Editing a nanobody against a Trichuris TPR protein

The target is a TPR_REGION domain-containing protein from Trichuris, possibly a single domain of it: MTSFTWKKRVEKQFREHAKRWLTESADDDVDEASPARATKVICLEDAVAKAARLENEAVFYVQNERYADGIKRLQEAIELRDTDARLHDMLSQIYLTRGEDFLAVQSAQRAVECSPLWSDAYQTLGRALINFGEVKLAVRSFSRAIVLNPANWEVRSEDLPWATRVLSRQPTSSREAEENGQQKSNASVVRRRDFLI

The starting binder is a nanobody (VHH): QVQLVESGGGLVQAGGSLRLSCAASGRTSGIFLMGWFRQAPGKERESVAAIEWDDDTPHYADSVKGRFTISRDNSKNTVYLQMNSLKPEDTAVYYCAALDDDPDSPYGVKAYWGQGTQVTVSS

The two are predicted to dock like this:
Amino acid sequence: MTSFTWKKRVEKQFREHAKRWLTESADDDVDEASPARATKVICLEDAVAKAARLENEAVFYVQNERYADGIKRLQEAIELRDTDARLHDMLSQIYLTRGEDFLAVQSAQRAVECSPLWSDAYQTLGRALINFGEVKLAVRSFSRAIVLNPANWEVRSEDLPWATRVLSRQPTSSREAEENGQQKSNASVVRRRDFLI
Amino acid sequence: QVQLVESGGGLVQAGGSLRLSCAASGRTSGIFLMGWFRQAPGKERESVAAIEWDDDTPHYADSVKGRFTISRDNSKNTVYLQMNSLKPEDTAVYYCAALDDDPDSPYGVKAYWGQGTQVTVSS
């Protein structure tokens, strides 16, 4: 029995994040802005409205386990709004679900760069880092998440304790630290977490 | 193992300025992040500003960008928050926090918090 089921918590955050975007999304703006056929043509999606639609499509595909389609939609949305940390965080979570650890780290790192004080982005980065084999960096990332939002119970009660247990099992020698750097991509990923999307 | 002492809070009129200080003592060599957080009555604590220990890169919440500045002194043991153009909504207890690499900690990293300093901005 897995003691950590990150999938349910990641899916909840992903769905709530997407729901908030949907309820405030440009899809309503587009419909609202198009009272006639000619004005609908003139009111073709601007970059904000198109990015919102692409995000909504990504959520739909991901909820139906069509991850490749979801990734494509998020990548297209990011081309339009590349400083939106939420899009990068969502993309990282999909990569985590697919076991694409390196891409998950890259996307999560971009999310924290876009919003350096956003607790959820550091939680996602920590999960990506531990799966990638960077356990010390994952502990640091989870610690940032807790400080930035002490009410982030998943990190406090599950993510950080798990990362700490993994860290305590790692070799501490200089030789082993160097070998861990080489082998982290292959051997030090101890367990892939199931993500609920 | 790290102790944080805040100072510089007080009462100020809107549009005024305050400078908060946070002095770190004890084993500070493992610190990798320090920051300022605040909690207004009836609200959850929120991040205000943080500074990366390795290169002094600052980060700011959107609500304070352009008004607040985080910095470190030459000794690197004191972190400052210069608060300009203060608004009544900046009224809160301000906390200093540090994240420290602590290999003796069962978690490998430990968070330290100050006791807080009150900032009150009157209209």

The site is mostly helical. Target residues Val139, Ser143, Val147, Leu148, Leu160, Thr164 and Leu167 offer nonpolar and small polar surfaces, while Arg140 and Arg144 supply positive charge. Pro116, Leu117 and Pro150 lie in the target's loops. The nanobody meets this site with all three of its variable loops (CDR1, CDR2 and CDR3) and part of its framework. Numbering runs sequentially along each chain shown, rather than following an antibody scheme.

All structures and outcomes here come from calculation, not from measurement. Each candidate carries one edit to the binder and is compared with the baseline, the best design up to that point.

1. What does Pro106Ala do in CDR3? Prediction: the candidate is favored by the calculation and becomes the baseline. The proline only grazes target Thr164, and the alanine only grazes target Leu167, so direct contacts do not explain the gain. The binder does settle into a shifted position. Proline restricts the backbone, and removing it may let the loop fit the site more comfortably.

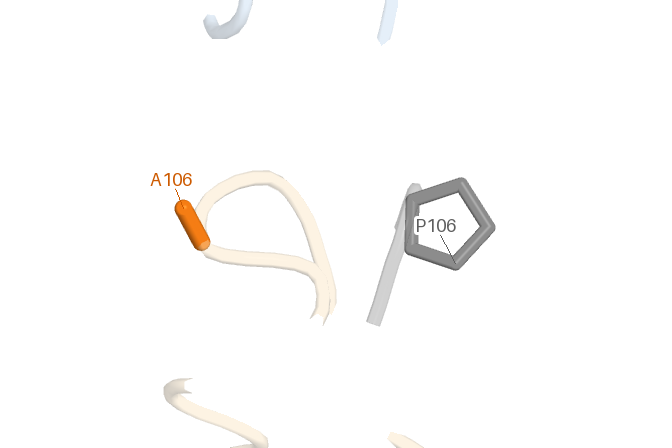
Pro106Ala, with the old binder laid onto the new pose, the old side chain gray and the new one orange; target residues, blue in these close-ups, are too distant to be drawn here. Throughout, dashed lines are the polar contacts of just the one model drawn; some don't hold up in repeat predictions, and the text doesn't count them.

2. How does Phe32Tyr, in CDR1, compare? Prediction: it is a far poorer predicted binder, and Phe32 stays. The phenylalanine lies against target Arg140 and Arg144, whereas the tyrosine keeps only Arg140. An aromatic ring can pair well with arginine's flat charged group and its hydrocarbon stem. The added hydroxyl may keep the ring from sitting where it reaches both.

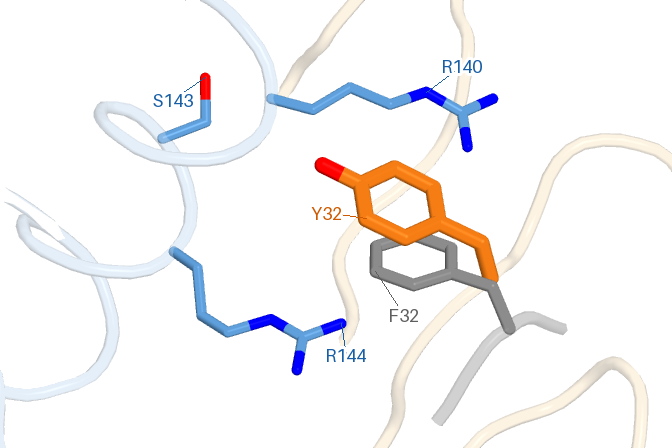
Phe32Tyr, shown with target Arg140, Ser143 and Arg144.

3. What follows from Asp101Phe in CDR3? Prediction: affinity is expected to fall sharply, so the edit is dropped. The aspartate forms a salt bridge with target Arg140. With phenylalanine, the calculation cannot place the binder reliably, leaving no new contacts to interpret. Losing the negative charge is a plausible cause, though the ring's bulk could also matter.

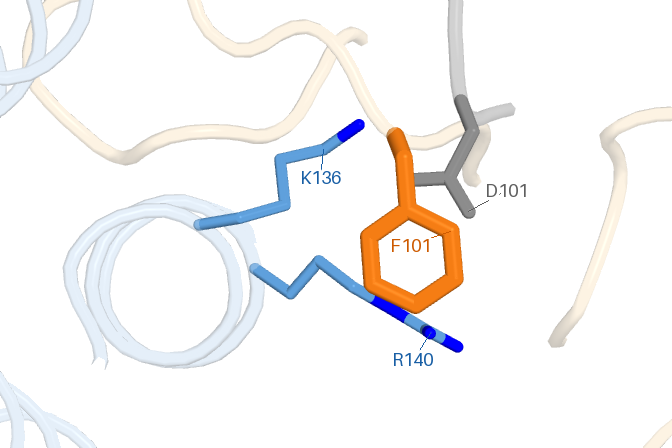
Asp101Phe, with the variant laid onto the earlier design's pose beside target Lys136 and Arg140.

4. And Asp101Asn at the same position? Prediction: the calculation strongly disfavors it, and Asp101 remains. Asparagine is close to aspartate in size but has no charge, and it makes no consistent contact with the target. The binder moves, and the damage spreads: its Phe32 leaves target Arg140, its Leu33 leaves target Arg144, and its Glu52 loses a salt bridge to Arg144. Both edits at position 101 suggest that the charge helps anchor the surrounding interface.

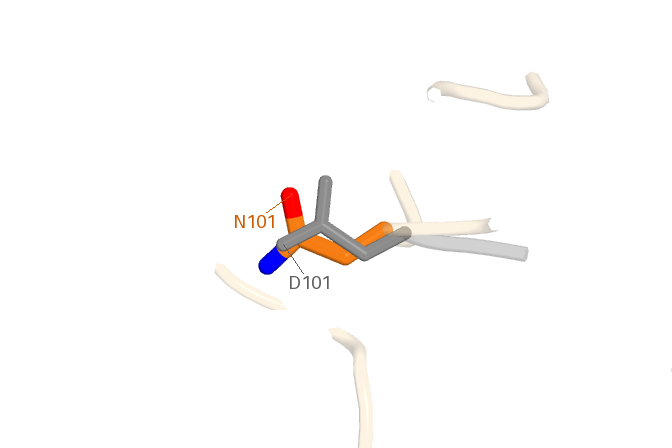
Asp101Asn, with the old binder laid onto the new pose and no target residue near enough to be drawn.

5. What is the effect of His59Thr in CDR2? Prediction: the predicted affinity is much lower, and the baseline is unchanged. The histidine rests against Pro116 and Leu117 in a target loop. Threonine touches only Pro116, and the binder adopts a different pose. The short, branched side chain may be unable to cover the surface that the flat ring spans.

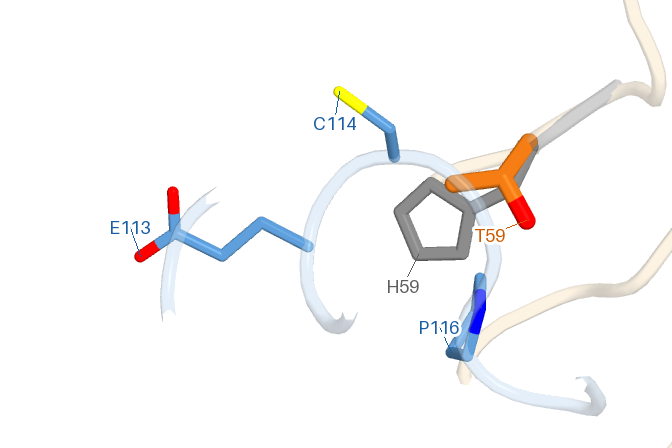
His59Thr, with the old binder laid onto the new pose, near target Glu113, Cys114 and Pro116.

6. How does Phe32Met fare in CDR1? Prediction: this candidate is heavily disfavored and is set aside. Where phenylalanine meets target Arg140 and Arg144, methionine yields no trustworthy arrangement of the complex. It is nonpolar and fairly large, but flexible and not aromatic. Nonpolar character alone therefore seems insufficient beside these arginines.

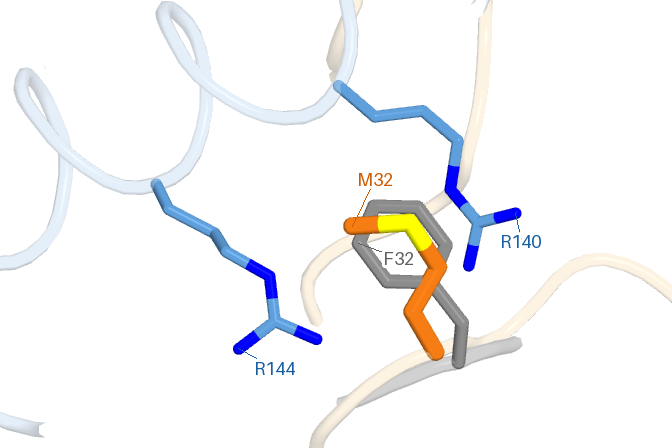
Phe32Met, with the variant laid onto the earlier design's pose beside target Arg140 and Arg144.

7. What happens with Tyr107Ile in CDR3? Prediction: the predicted affinity is essentially unchanged, so the baseline keeps Tyr107. In the baseline, the tyrosine lies against target Leu167 and Ser168. The isoleucine meets target Thr164 instead, as the binder adjusts its position. One set of contacts appears to substitute for the other, which suggests that the aromatic ring is dispensable here.

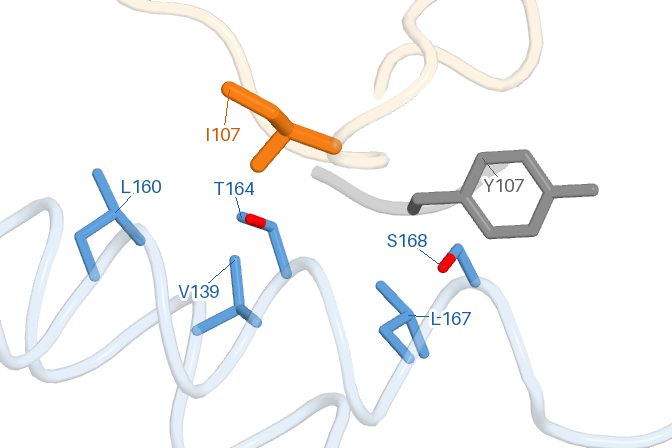
Tyr107Ile, shown with target Val139, Leu160, Thr164, Leu167 and Ser168.

8. What does the calculation make of Leu99Phe in CDR3? Prediction: the candidate is a much poorer predicted binder, and Leu99 is retained. The leucine nestles against Ser143, Arg144 and Val147 on a target helix, in the middle of the site. No dependable pose emerges with phenylalanine. A larger, rigid ring may not fit the space that leucine fills.

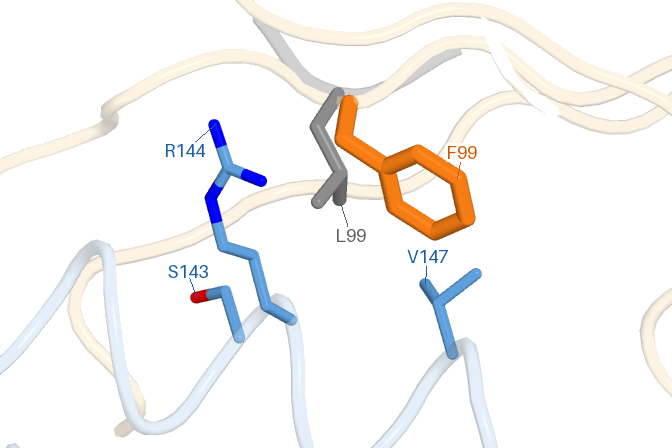
Leu99Phe, with the variant laid onto the earlier design's pose beside target Ser143, Arg144 and Val147.

9. Where does Glu52Asp, in CDR2, lead? Prediction: the predicted affinity decreases steeply, and the edit is not kept. The glutamate makes a salt bridge with target Arg144, while the aspartate variant cannot be positioned with confidence. Aspartate has the same charge but is one methylene group shorter. The likely lesson is that the charge needs enough reach to meet its partner.

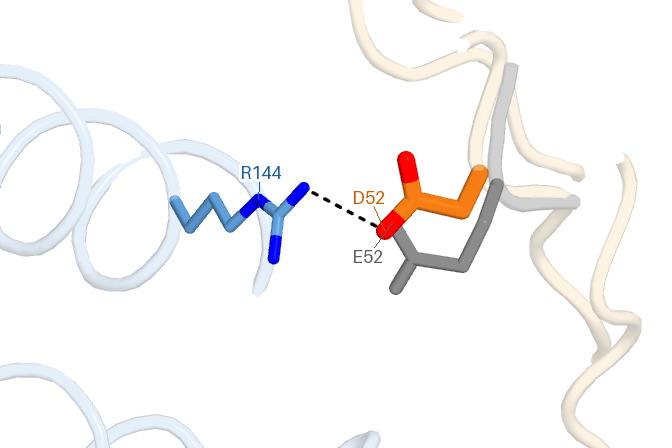
Glu52Asp, shown with target Arg144.

10. What does Phe32Ala do in CDR1? Prediction: it is strongly disfavored by the calculation, leaving the baseline as it is. Alanine removes the ring that lies against target Arg140 and Arg144, and the binder's placement becomes uncertain. Taken with tyrosine and methionine, this points to a position that suits a plain aromatic ring and tolerates little variation.

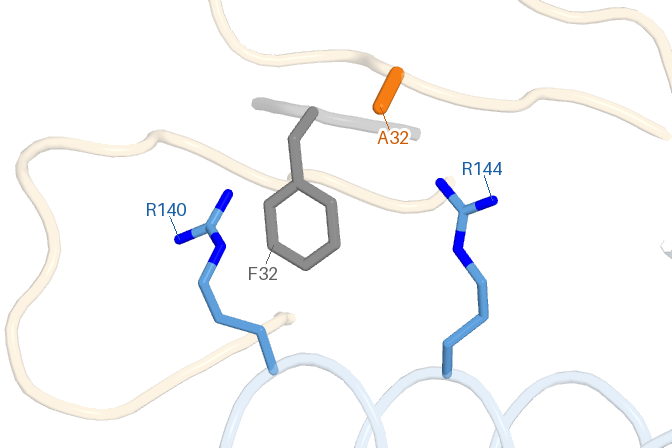
Phe32Ala, shown with target Arg140 and Arg144.

11. How does Tyr107Ser compare in CDR3? Prediction: the predicted affinity increases, and this candidate is the new baseline, carrying Ala106 and Ser107. The tyrosine's contacts with target Leu167 and Ser168 give way to a serine contact with target Thr164, and the binder repositions. Isoleucine also reaches Thr164 without any gain, so that contact alone does not explain the result. A small polar side chain may let the loop settle more easily than either bulkier residue does.

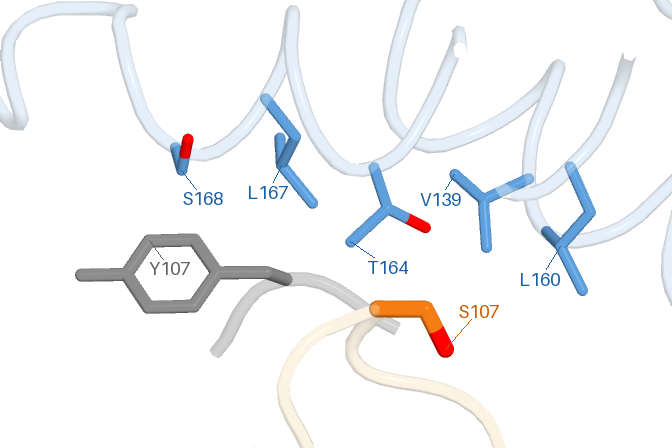
Tyr107Ser, shown with target Val139, Leu160, Thr164, Leu167 and Ser168.

12. What is the outcome of His59Phe in CDR2? Prediction: the modelled affinity is far lower, so His59 stays. Histidine's contacts with target Pro116 and Leu117 might seem to suit a nonpolar ring, yet phenylalanine produces no reliable model of the complex. Since threonine is also disfavored, histidine's particular combination of flat shape, size and polarity may matter. The contacts do not reveal which property counts most.

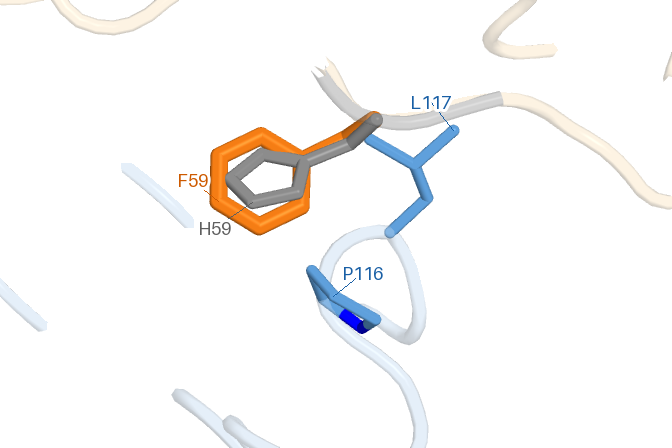
His59Phe, with the variant laid onto the earlier design's pose beside target Pro116 and Leu117.

13. What comes of Leu33Trp in CDR1? Prediction: the candidate is a better predicted binder, and Trp33 joins Ala106 and Ser107 in the baseline. The leucine touches only target Arg144. Tryptophan keeps that contact and extends to target Val147 and Leu148. Its broad indole ring probably helps by lying along the arginine while covering the neighboring nonpolar patch.

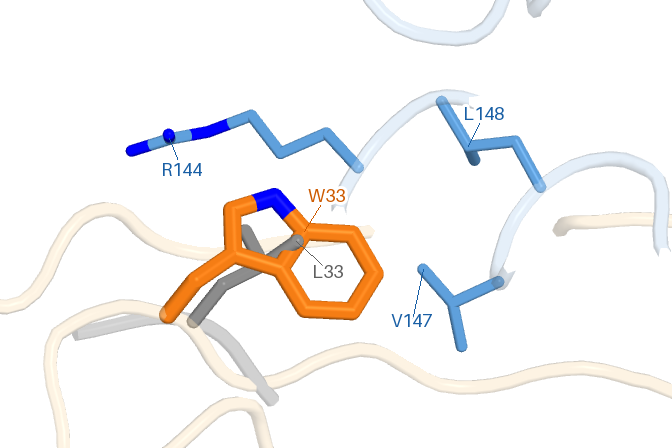
Leu33Trp, shown with target Arg144, Val147 and Leu148.

14. What about Trp33Asp at that same position? Prediction: the predicted affinity decreases greatly, and Trp33 is kept. The aspartate forms a salt bridge with target Arg144 but gives up the contacts with Val147 and Leu148. The binder also moves, and its Glu52 loses its own salt bridge to Arg144. The new charge pair thus seems merely to replace an existing one, at the cost of the nonpolar packing that leucine and especially tryptophan provide.

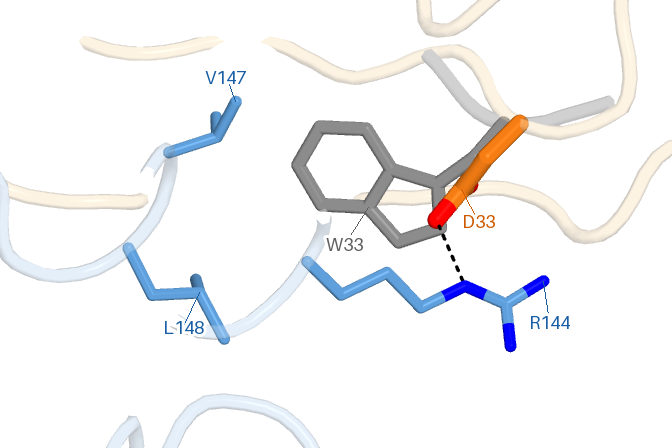
Trp33Asp, shown with target Arg144, Val147 and Leu148.

15. How does Leu99Phe fare in CDR3 now that Trp33 and Ser107 are present? Prediction: the calculation disfavors it by a wide margin, and Leu99 remains. Of leucine's target partners, Ser143, Arg144 and Val147, phenylalanine keeps only Val147. The binder shifts and finds new contacts: Trp33 meets target Tyr122, Val109 meets target Val147, and Ser107 makes a backbone hydrogen bond to target Ser143. Meanwhile, Phe32 loses target Arg140, Glu52 loses its salt bridge to target Arg144, and Val109 leaves target Val139. The ring appears to push the binder out of register, and the new contacts do not compensate.

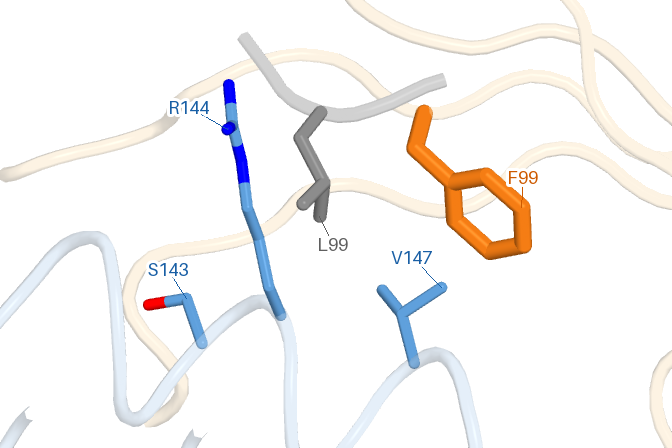
Leu99Phe, shown with target Ser143, Arg144 and Val147.

The best design overall carries Leu33Trp, Pro106Ala and Tyr107Ser. It is a far better predicted binder than the starting nanobody, and its interface is modelled with confidence.

Its sequence is: QVQLVESGGGLVQAGGSLRLSCAASGRTSGIFWMGWFRQAPGKERESVAAIEWDDDTPHYADSVKGRFTISRDNSKNTVYLQMNSLKPEDTAVYYCAALDDDPDSASGVKAYWGQGTQVTVSS

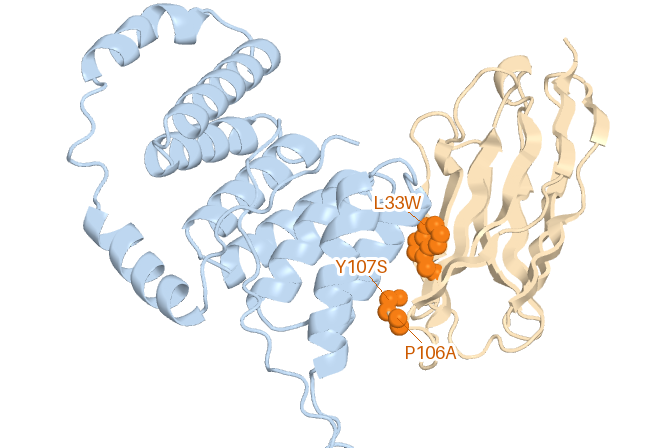
The whole final complex, with the target pale blue, the binder pale orange and the side chains that differ from the start as orange spheres.

What does this target want from a binder? The predictions favor meeting its arginines with both charge and aromatic surface. Binder Asp101 pairs with target Arg140, binder Glu52 has the length to reach target Arg144, and the ring of binder Phe32 lies against both arginines.

Beside them, the predictions favor a broad ring at binder position 33, where tryptophan covers target Arg144, Val147 and Leu148, and leucine at 99, against target Ser143, Arg144 and Val147. Histidine at 59 suits the target's Pro116 and Leu117. The small residues alanine at 106 and serine at 107 are favored in CDR3. Binder Phe37 and Trp113 also touch target Val147, Val109 meets target Val139 and Ser143, and Ser47 meets target Leu117, but these binder positions are untested.

The calculations argue against removing the charge at 101, shortening the acid at 52, placing a ring at 99, or trading the packing at 33 for another acid. They also disfavor every replacement tried for Phe32 and His59, including chemically similar ones.